# Nanobody substitutions at a helical face of a putative dehydratase

A glutamate stood at the rim of a largely nonpolar helical patch on the target, a putative pterin-4-alpha-carbinolamine dehydratase from Chloroflexota. All structures and binding effects described here were computed by modelling the interface, not measured.

Target sequence: MTSSLSNMKCSACRRDSPHVSESEIADMKPSIPDWNLIDESSVPKLDKEFKFKDFETALIFTNAIGSLAEEQGHHPKITTEWGKVSVCWWTHKIRNLHKNDFIMAAKTDVLYTKLENS

Starting nanobody: EVQLVESGGGLVQAGGSLRLSCAASGSISDILLMGWYRQAPGKQRVVVASILRSDLKYYSNSVKGRFTISRDNAKNTVYLQMNSLKPEDTAVYYCWLLDSSLNFYWGQGTQVTVSS

Here is the predicted structure of the unmutated complex.
């Protein structure tokens, strides 16, 4: 039995916490295959766009991510528009990626799947 | 099986008040987020209010200052206190929630009718 990222809890992160290594990324990225690893102003981030049938459903998803973020103590950038939500995870304190970002990306995927199936 | 049960709807005169309740029946994990939306005849559904586990609250502009969302964790129940009701508040009100296992639950709705 393997542990999935989506079942893990975020851990405390300090300004001197190490960022994820290339090997850690290689280990975790397959669990979130549709997330784009991007670089924005020299800050690596995980980015994904989610599609919806209308603005109301997009707003429900946005609020669900917000609640998850508060629960885990780790927060994303969310852009909500009619029929889509863009979600971007990175760790502000280190201006880089932390394991928490991969955990939250995986949980975001679960939220989307569960909302679609509801 | 978890079910959401709304209650407290009914017919009320403009300017009156109603208190809606939404209780989760069955085994449910902790509630992370709970909310209300409404759908008037022939209209799209719209978000009314929501409350996070942290007690942070959101209200749509159309109900802000008139409606209050609150919760009772011991009863797994959320409330919507609706004051200063207007005919345009007439709708079916639905509750929904997200639990700590990331499951969504949807209520069946309760009718609120505000007569002039």
């Amino acid at each position: 039995m393997t542990s999935s990222l989506s079942n893990m809890k975020c851990s405390a992160c300090r300004r001197d916490s190490p960022h994820v290594s290339e090997s850690e990324i290689a280990d975790m990225k397959p669990s979130i295959p549709d997330w784009n690893l991007i670089d924005e102003s020299s800050v690596p981030k995980l980015d994904k766009e989610f599609k919806f049938k209308d603005f109301e459903t997009a707003l429900i998803f946005t609020n669900a991510i917000g609640s998850l973020a508060e629960e885990q103590g780790h927060h994303p950038k969310i852009t909500t528009e009619w029929g889509k939500v863009s979600v971007c995870w990175w760790t502000h304190k280190i201006r880089n990626l932390h394991k928490n970002d991969f955990i939250m990306a995986a949980k975001t995927d679960v939220l989307y799947t569960k909302l679609e199936n509801s | 099986e978890v079910q959401l049960v709304e209650s407290g709807g009914g017919l009320v005169q403009a300017g009156g008040s109603l208190r809606l309740s939404c209780a989760a029946s069955g085994s449910i994990s902790d509630i992370l987020l709970m909310g209300w939306y409404r759908q008037a005849p022939g209209k799209q559904r719209v978000v009314v209010a929501s409350i996070l586990r942290s007690d942070l609250k959101y209200y749509s502009n159309s109900v802000k200052g008139r409606f209050t969302i609150s919760r009772d964790n011991a009863k797994n129940t959320v409330y919507l206190q609706m004051n200063s009701l207007k005919p345009e508040d007439t709708a079916v009100y639905y509750c929904w929630l997200l639990d700590s296992s990331l499951n969504f639950y949807w209520g069946q709705g309760t009718q609120v009718t505000v007569s002039s």

Numbering runs sequentially along each chain rather than following an antibody scheme. All substitutions were in the binder, whose variable loops are CDR1, CDR2 and CDR3, and each candidate was built on the best design so far.

## Ser100 to Ala, Phe104 to Leu

In CDR3, Ser100 had no stable contact, while Phe104 lay against target Ala64, Leu111, Lys114 and Leu115. The pair was predicted to be harmless, without gain, and was not kept. The binder shifted, and Ala100 reached target Glu71, perhaps offsetting the smaller Leu104, which only grazed the surface.

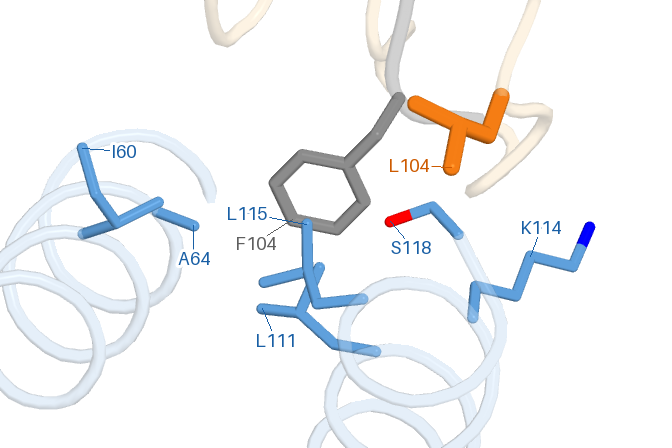
Phe104 to Leu near target Leu111, Lys114 and Leu115, with the old side chain gray, the new orange and the target blue. Throughout, dashed lines are the polar contacts of just the one model drawn; the discussion ignores those that don't recur across predictions.

## Ser101 to Val, Leu102 to Ser

Ser101 brushed target Lys114, and its CDR3 neighbour Leu102 covered target Val110 and Leu111. Replacing them was predicted to be very harmful, so the starting design stood. No reliable complex emerged, possibly because serine gave up leucine's hydrophobic packing.

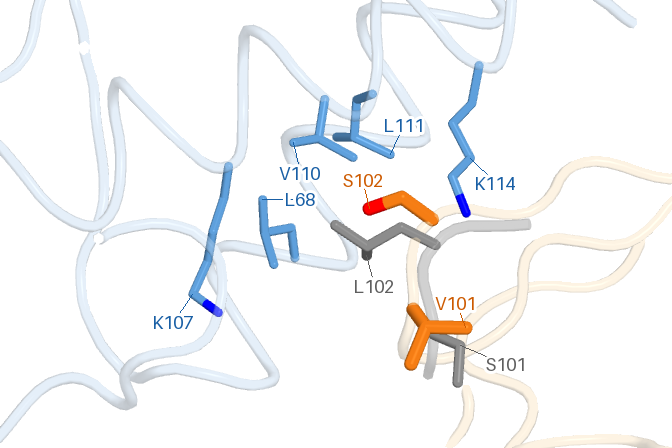
Leu102 to Ser and Ser101 to Val, overlaid on the earlier pose near target Val110, Leu111 and Lys114.

## Arg53 to Gln, Leu98 to Arg, Leu102 to Ile, Phe104 to Tyr

Arg53 in CDR2 formed a salt bridge with target Glu71, and the three CDR3 residues surrounded target Leu111. This candidate, predicted to be severely harmful, was dropped. Its placement was uncertain; the lost charge pair or an arginine on nonpolar surface may have contributed.

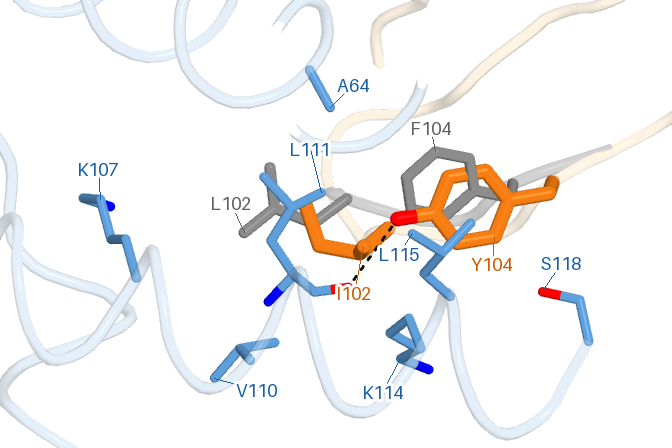
Phe104 to Tyr and Leu102 to Ile near target Val110, Leu111 and Leu115.

## Arg53 to Lys, Leu98 to Phe

Arg53 paired with target Glu71, while Leu98 rested on target Ala64 and Leu111. The substitutions were predicted to be helpful and were carried forward. Both new residues kept those partners, and binder Leu32 gained packing against target Ser67 and Leu68 while losing a backbone hydrogen bond. The larger ring may have filled the patch better, though neither substitution was tested alone.

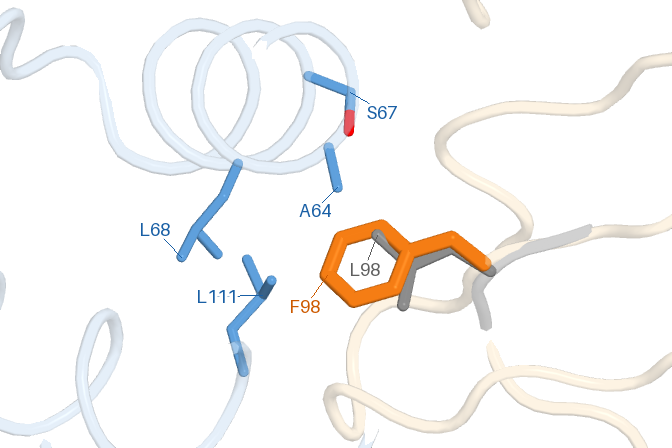
Leu98 to Phe near target Ala64 and Leu111.

## Leu33 to Met, Leu52 to Thr, Tyr58 to Leu, Ser100 to Ala

Leu33 in CDR1 touched target Asn63, and Leu52 in CDR2 touched target Ser67; Tyr58 and Ser100 lacked steady partners. Predicted to be helpful, this set became the best design so far. In a shifted pose, Met33 spanned target Ile60, Asn63 and Ala64, Leu58 met target Leu59 and Ile60, and Ala100 reached target Glu71. Thr52 made only glancing contact. Broader hydrophobic coverage around target Ile60 plausibly explained the joint gain.

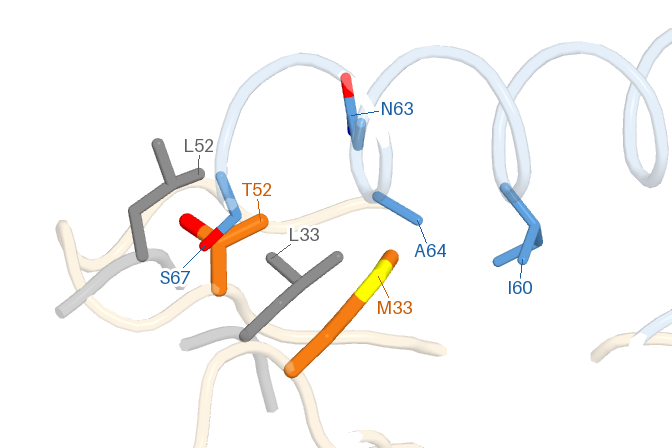
Leu33 to Met and Leu52 to Thr near target Ile60, Asn63 and Ser67.

## Leu32 to Thr, Phe98 to Tyr

Leu32 in CDR1 lay against target Ser67, Leu68 and Glu71, its backbone hydrogen bond to the serine restored. Phe98 covered target Ala64 and Leu111. The changes were predicted to be very harmful and were discarded. No dependable pose resulted, perhaps because both put hydroxyl groups on nonpolar surface.

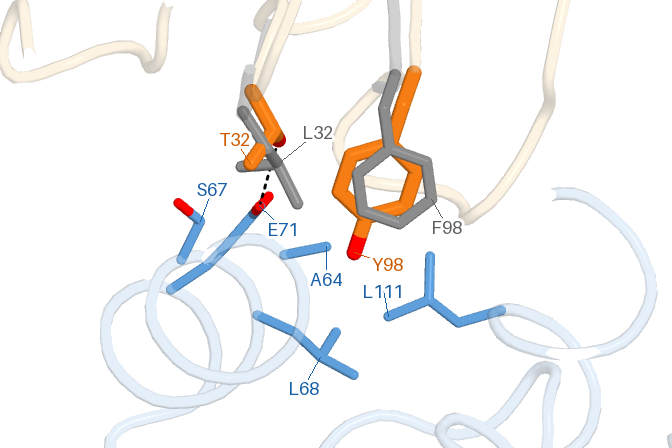
Leu32 to Thr and Phe98 to Tyr near target Ala64, Leu68 and Leu111.

## Leu32 to Asp, Trp96 to Phe

Leu32 bordered target Leu68 and Glu71, and Trp96 in CDR3 leaned on target Ile60. This pair was rejected, having been predicted to be strongly harmful. The binder could not be placed reliably; aspartate may have repelled the glutamate, and the smaller ring may have covered less surface.

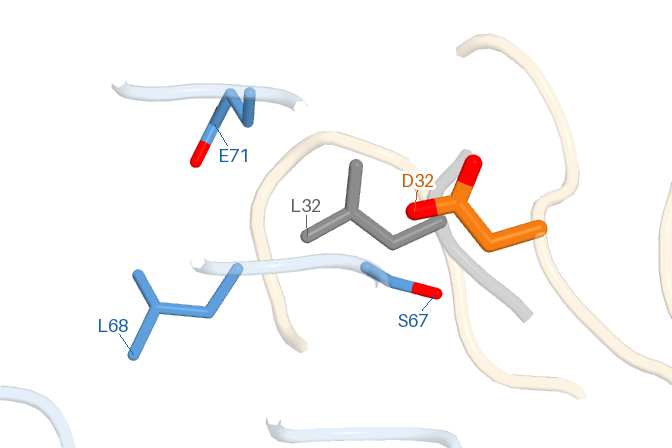
Leu32 to Asp near target Ser67, Leu68 and Glu71.

## Leu58 to Tyr, Phe98 to Leu

Leu58 in CDR2 contacted target Leu59 and Ile60, while Phe98 contacted target Ala64 and Leu111. Restoring the starting residues was predicted to be harmful, and neither was kept. Tyr58 added a hydrogen bond to target Glu56, but Leu98 lost target Ala64, and binder Asn103 lost its hydrogen bond to target Lys114. The new polar contact apparently did not compensate.

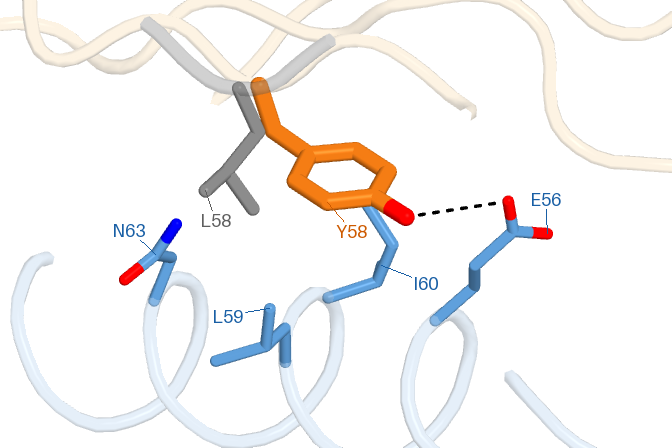
Leu58 to Tyr near target Glu56, Leu59 and Ile60.

## Ser50 to Lys, Leu58 to Asn, Phe98 to Tyr, Asn103 to Gly

Ser50 skimmed target Ile60, Leu58 and Phe98 supplied nonpolar packing, and Asn103 hydrogen-bonded to target Lys114. Together the substitutions were predicted to be very harmful and were set aside. The pose was unresolved, with added polarity over the hydrophobic patch one possible cause.

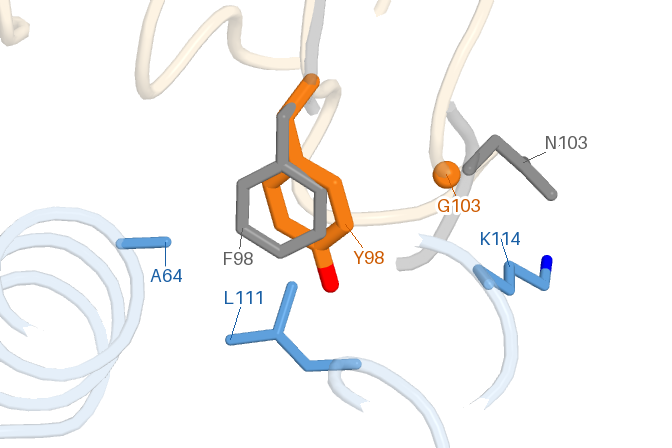
Phe98 to Tyr and Asn103 to Gly, overlaid on the earlier pose near target Ala64, Leu111 and Lys114.

## Leu32 to Gly, Thr52 to Ser, Leu56 to Asp, Leu102 to Arg

Leu32 and Leu102 shared target Leu68, with Leu102 also touching target Lys107 and Val110. Leu56 rested on target Asn63, which Thr52 grazed. The candidate was predicted to be severely harmful and went no further. Removing three leucines and putting arginine near a target lysine may explain why no convincing complex appeared.

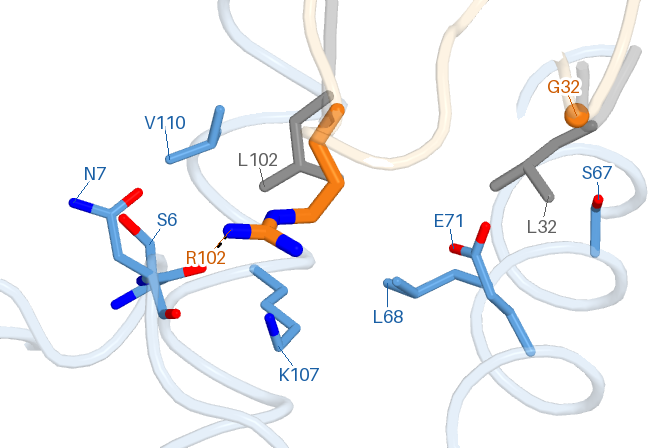
Leu102 to Arg and Leu32 to Gly near target Leu68, Lys107 and Val110.

## Leu56 to Phe, Phe98 to Asp

Leu56 in CDR2 met target Asn63, and Phe98 faced target Ala64 and Leu111. Their replacement, predicted to be very harmful, was not adopted. Placement was unreliable, plausibly because burying a carboxylate against nonpolar residues is costly.

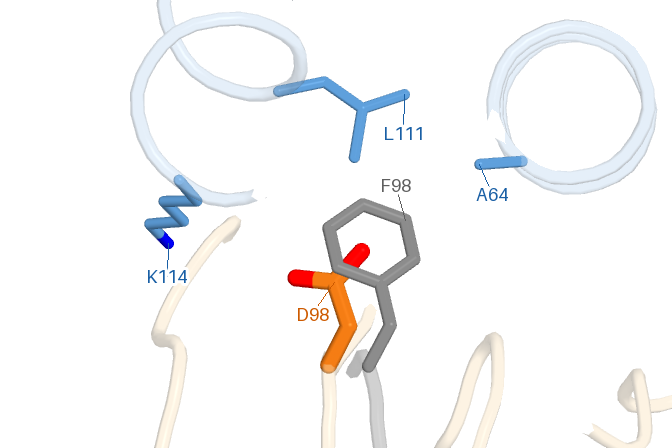
Phe98 to Asp near target Ala64, Leu111 and Lys114.

## Ser50 to Thr, Leu56 to His, Leu58 to Gly, Phe98 to Gln

The three CDR2 residues lay along the target helix from Leu59 to Asn63, with Phe98 on target Ala64 and Leu111. This combination was predicted to be strongly harmful and was dropped. It yielded no trustworthy pose, perhaps reflecting lost hydrophobic packing at binder positions 58 and 98.

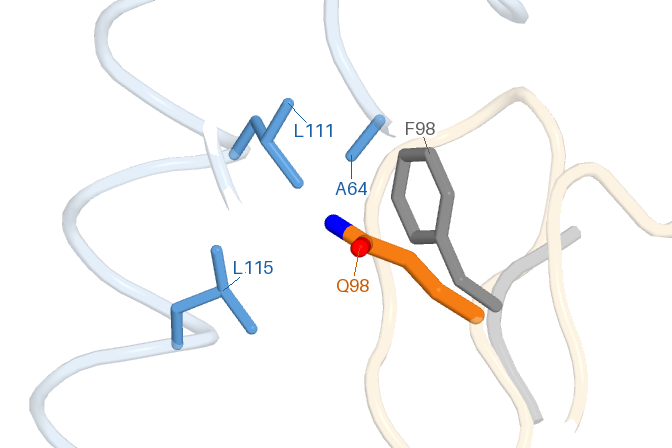
Phe98 to Gln, overlaid on the earlier pose near target Ala64, Leu111 and Leu115.

## Leu32 to Tyr, Trp96 to Tyr

Leu32 nestled among target Ser67, Leu68 and Glu71, while Trp96 covered target Ile60. The two tyrosines were predicted to be very harmful and were discarded. The complex was poorly defined; a rigid ring may not have fitted the leucine's space, although the loss of tryptophan could also have mattered.

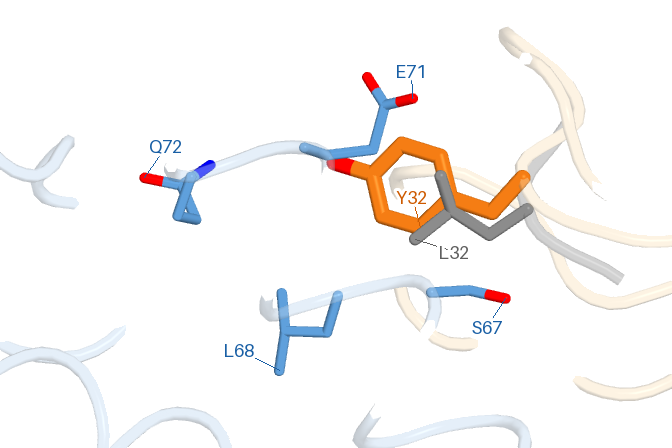
Leu32 to Tyr near target Ser67, Leu68 and Glu71.

## Phe98 to Leu, Phe104 to Leu

Phe98 touched target Ala64 and Leu111, and Phe104 now lay on target Leu115 and Ser118. The pair was predicted to be helpful and became the best design so far. Leu98 retained target Leu111, and Leu104 settled against target Lys114 and Leu115, although binder Asn103 lost its hydrogen bond. Each substitution had appeared earlier in a candidate that brought no gain, so their value probably depended on neighbouring residues. The contacts alone did not explain the improvement.

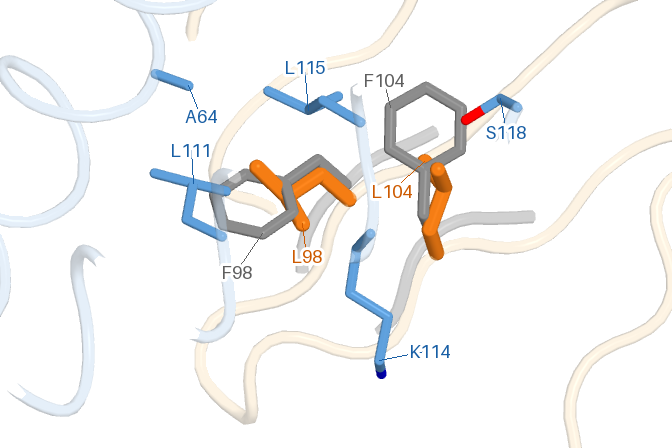
Phe104 to Leu and Phe98 to Leu near target Leu111, Lys114 and Leu115.

## Leu32 to Ile, Ser50 to Met, Thr52 to Ser, Leu56 to Val

Leu32 contacted target Ser67, Leu68 and Glu71, and Leu56 met target Asn63; Ser50 and Thr52 touched only lightly. These mostly conservative changes were predicted to be very harmful and were rejected. Ile32 no longer reached target Glu71, hinting that side-chain shape mattered, but the modest contact changes did not account for so large an effect.

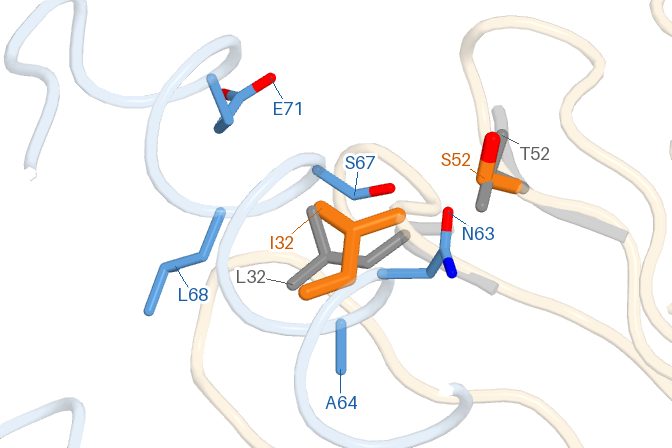
Leu32 to Ile and Thr52 to Ser near target Ser67, Leu68 and Glu71.

## Leu98 to Ile, Leu104 to Arg

Leu98 sat on target Leu111, and Leu104 on target Lys114 and Leu115. Exchanging them was predicted to be harmful, so both leucines stayed. Both replacements added contact with target Lys114, Arg104 through a hydrogen bond to its backbone. However, binder Leu102 lost its own hydrogen bond to that lysine and its packing against target Leu68, which may have cost more.

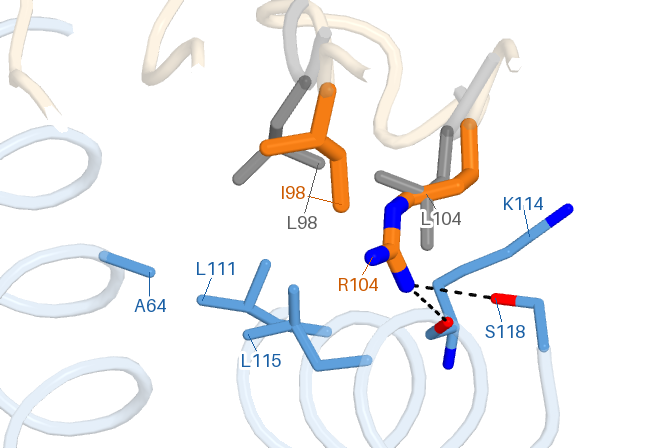
Leu104 to Arg and Leu98 to Ile near target Leu111, Lys114 and Leu115.

## Asp30 to Arg, Lys53 to Ser

Asp30 in CDR1 held a negative charge near target Glu71, with which binder Lys53 formed a salt bridge. The candidate was predicted to be harmless but no better, and was not retained. Arg30 took over the bridge while Ser53 merely brushed target Ser67, suggesting an even trade.

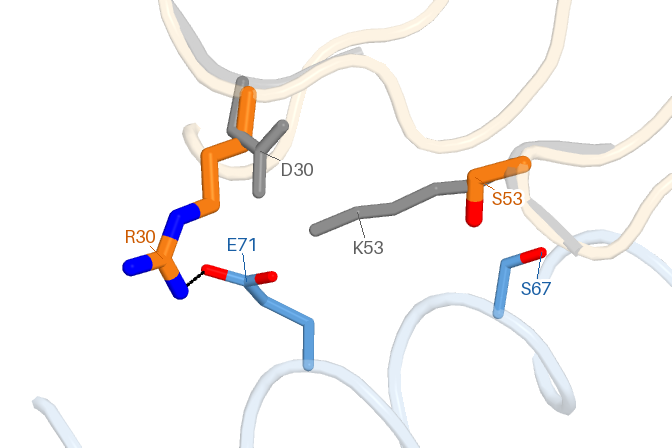
Asp30 to Arg and Lys53 to Ser near target Ser67 and Glu71.

## Leu32 to Gln, Ala100 to Leu, Leu102 to Lys, Asn103 to Glu

Leu32 and Ala100 touched target Glu71, Leu102 lay on target Leu68, Lys107 and Val110, and Asn103 grazed target Lys114. Predicted to be severely harmful, the set was discarded. No reliable pose remained, possibly because polar side chains replaced two packing leucines.

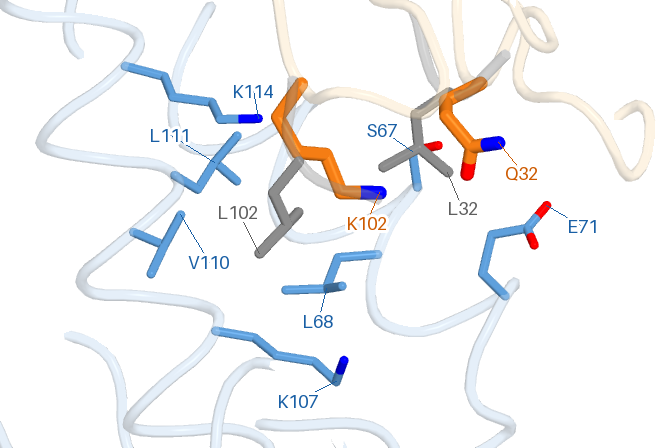
Leu102 to Lys and Leu32 to Gln near target Leu68, Lys107 and Val110.

## The resulting design

The overall best design came from the candidate pairing Phe98 to Leu with Phe104 to Leu. Its interface was confidently modelled, and it was predicted to bind far better than the start. Its net substitutions were Leu33 to Met, Leu52 to Thr, Arg53 to Lys, Tyr58 to Leu, Ser100 to Ala and Phe104 to Leu.

Final sequence: EVQLVESGGGLVQAGGSLRLSCAASGSISDILMMGWYRQAPGKQRVVVASITKSDLKLYSNSVKGRFTISRDNAKNTVYLQMNSLKPEDTAVYYCWLLDASLNLYWGQGTQVTVSS

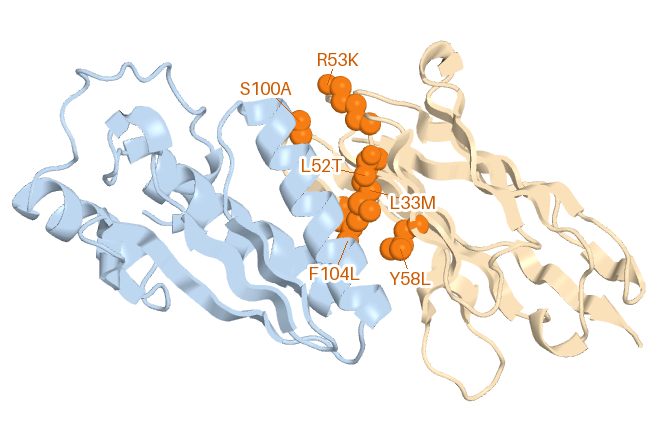
The final complex, with the target pale blue, the binder pale orange and side chains differing from the start as orange spheres.

## What the predictions favored

The predictions favored hydrophobic coverage of the target's helices. Binder Met33, Leu58 and Trp96 gathered around target Ile60, while binder Leu32 and Leu102 shared target Leu68. Leucine or phenylalanine at binder position 98 suited target Leu111, with the best result pairing leucines at 98 and 104. At the rim, target Glu71 accepted a positive partner from binder position 53 or 30.

The predictions argued against replacing binder Leu32, Trp96 or Leu102, placing polar or charged residues at position 98, and trading packing for a new hydrogen bond. Because substitutions always came in groups, these preferences remained inferences.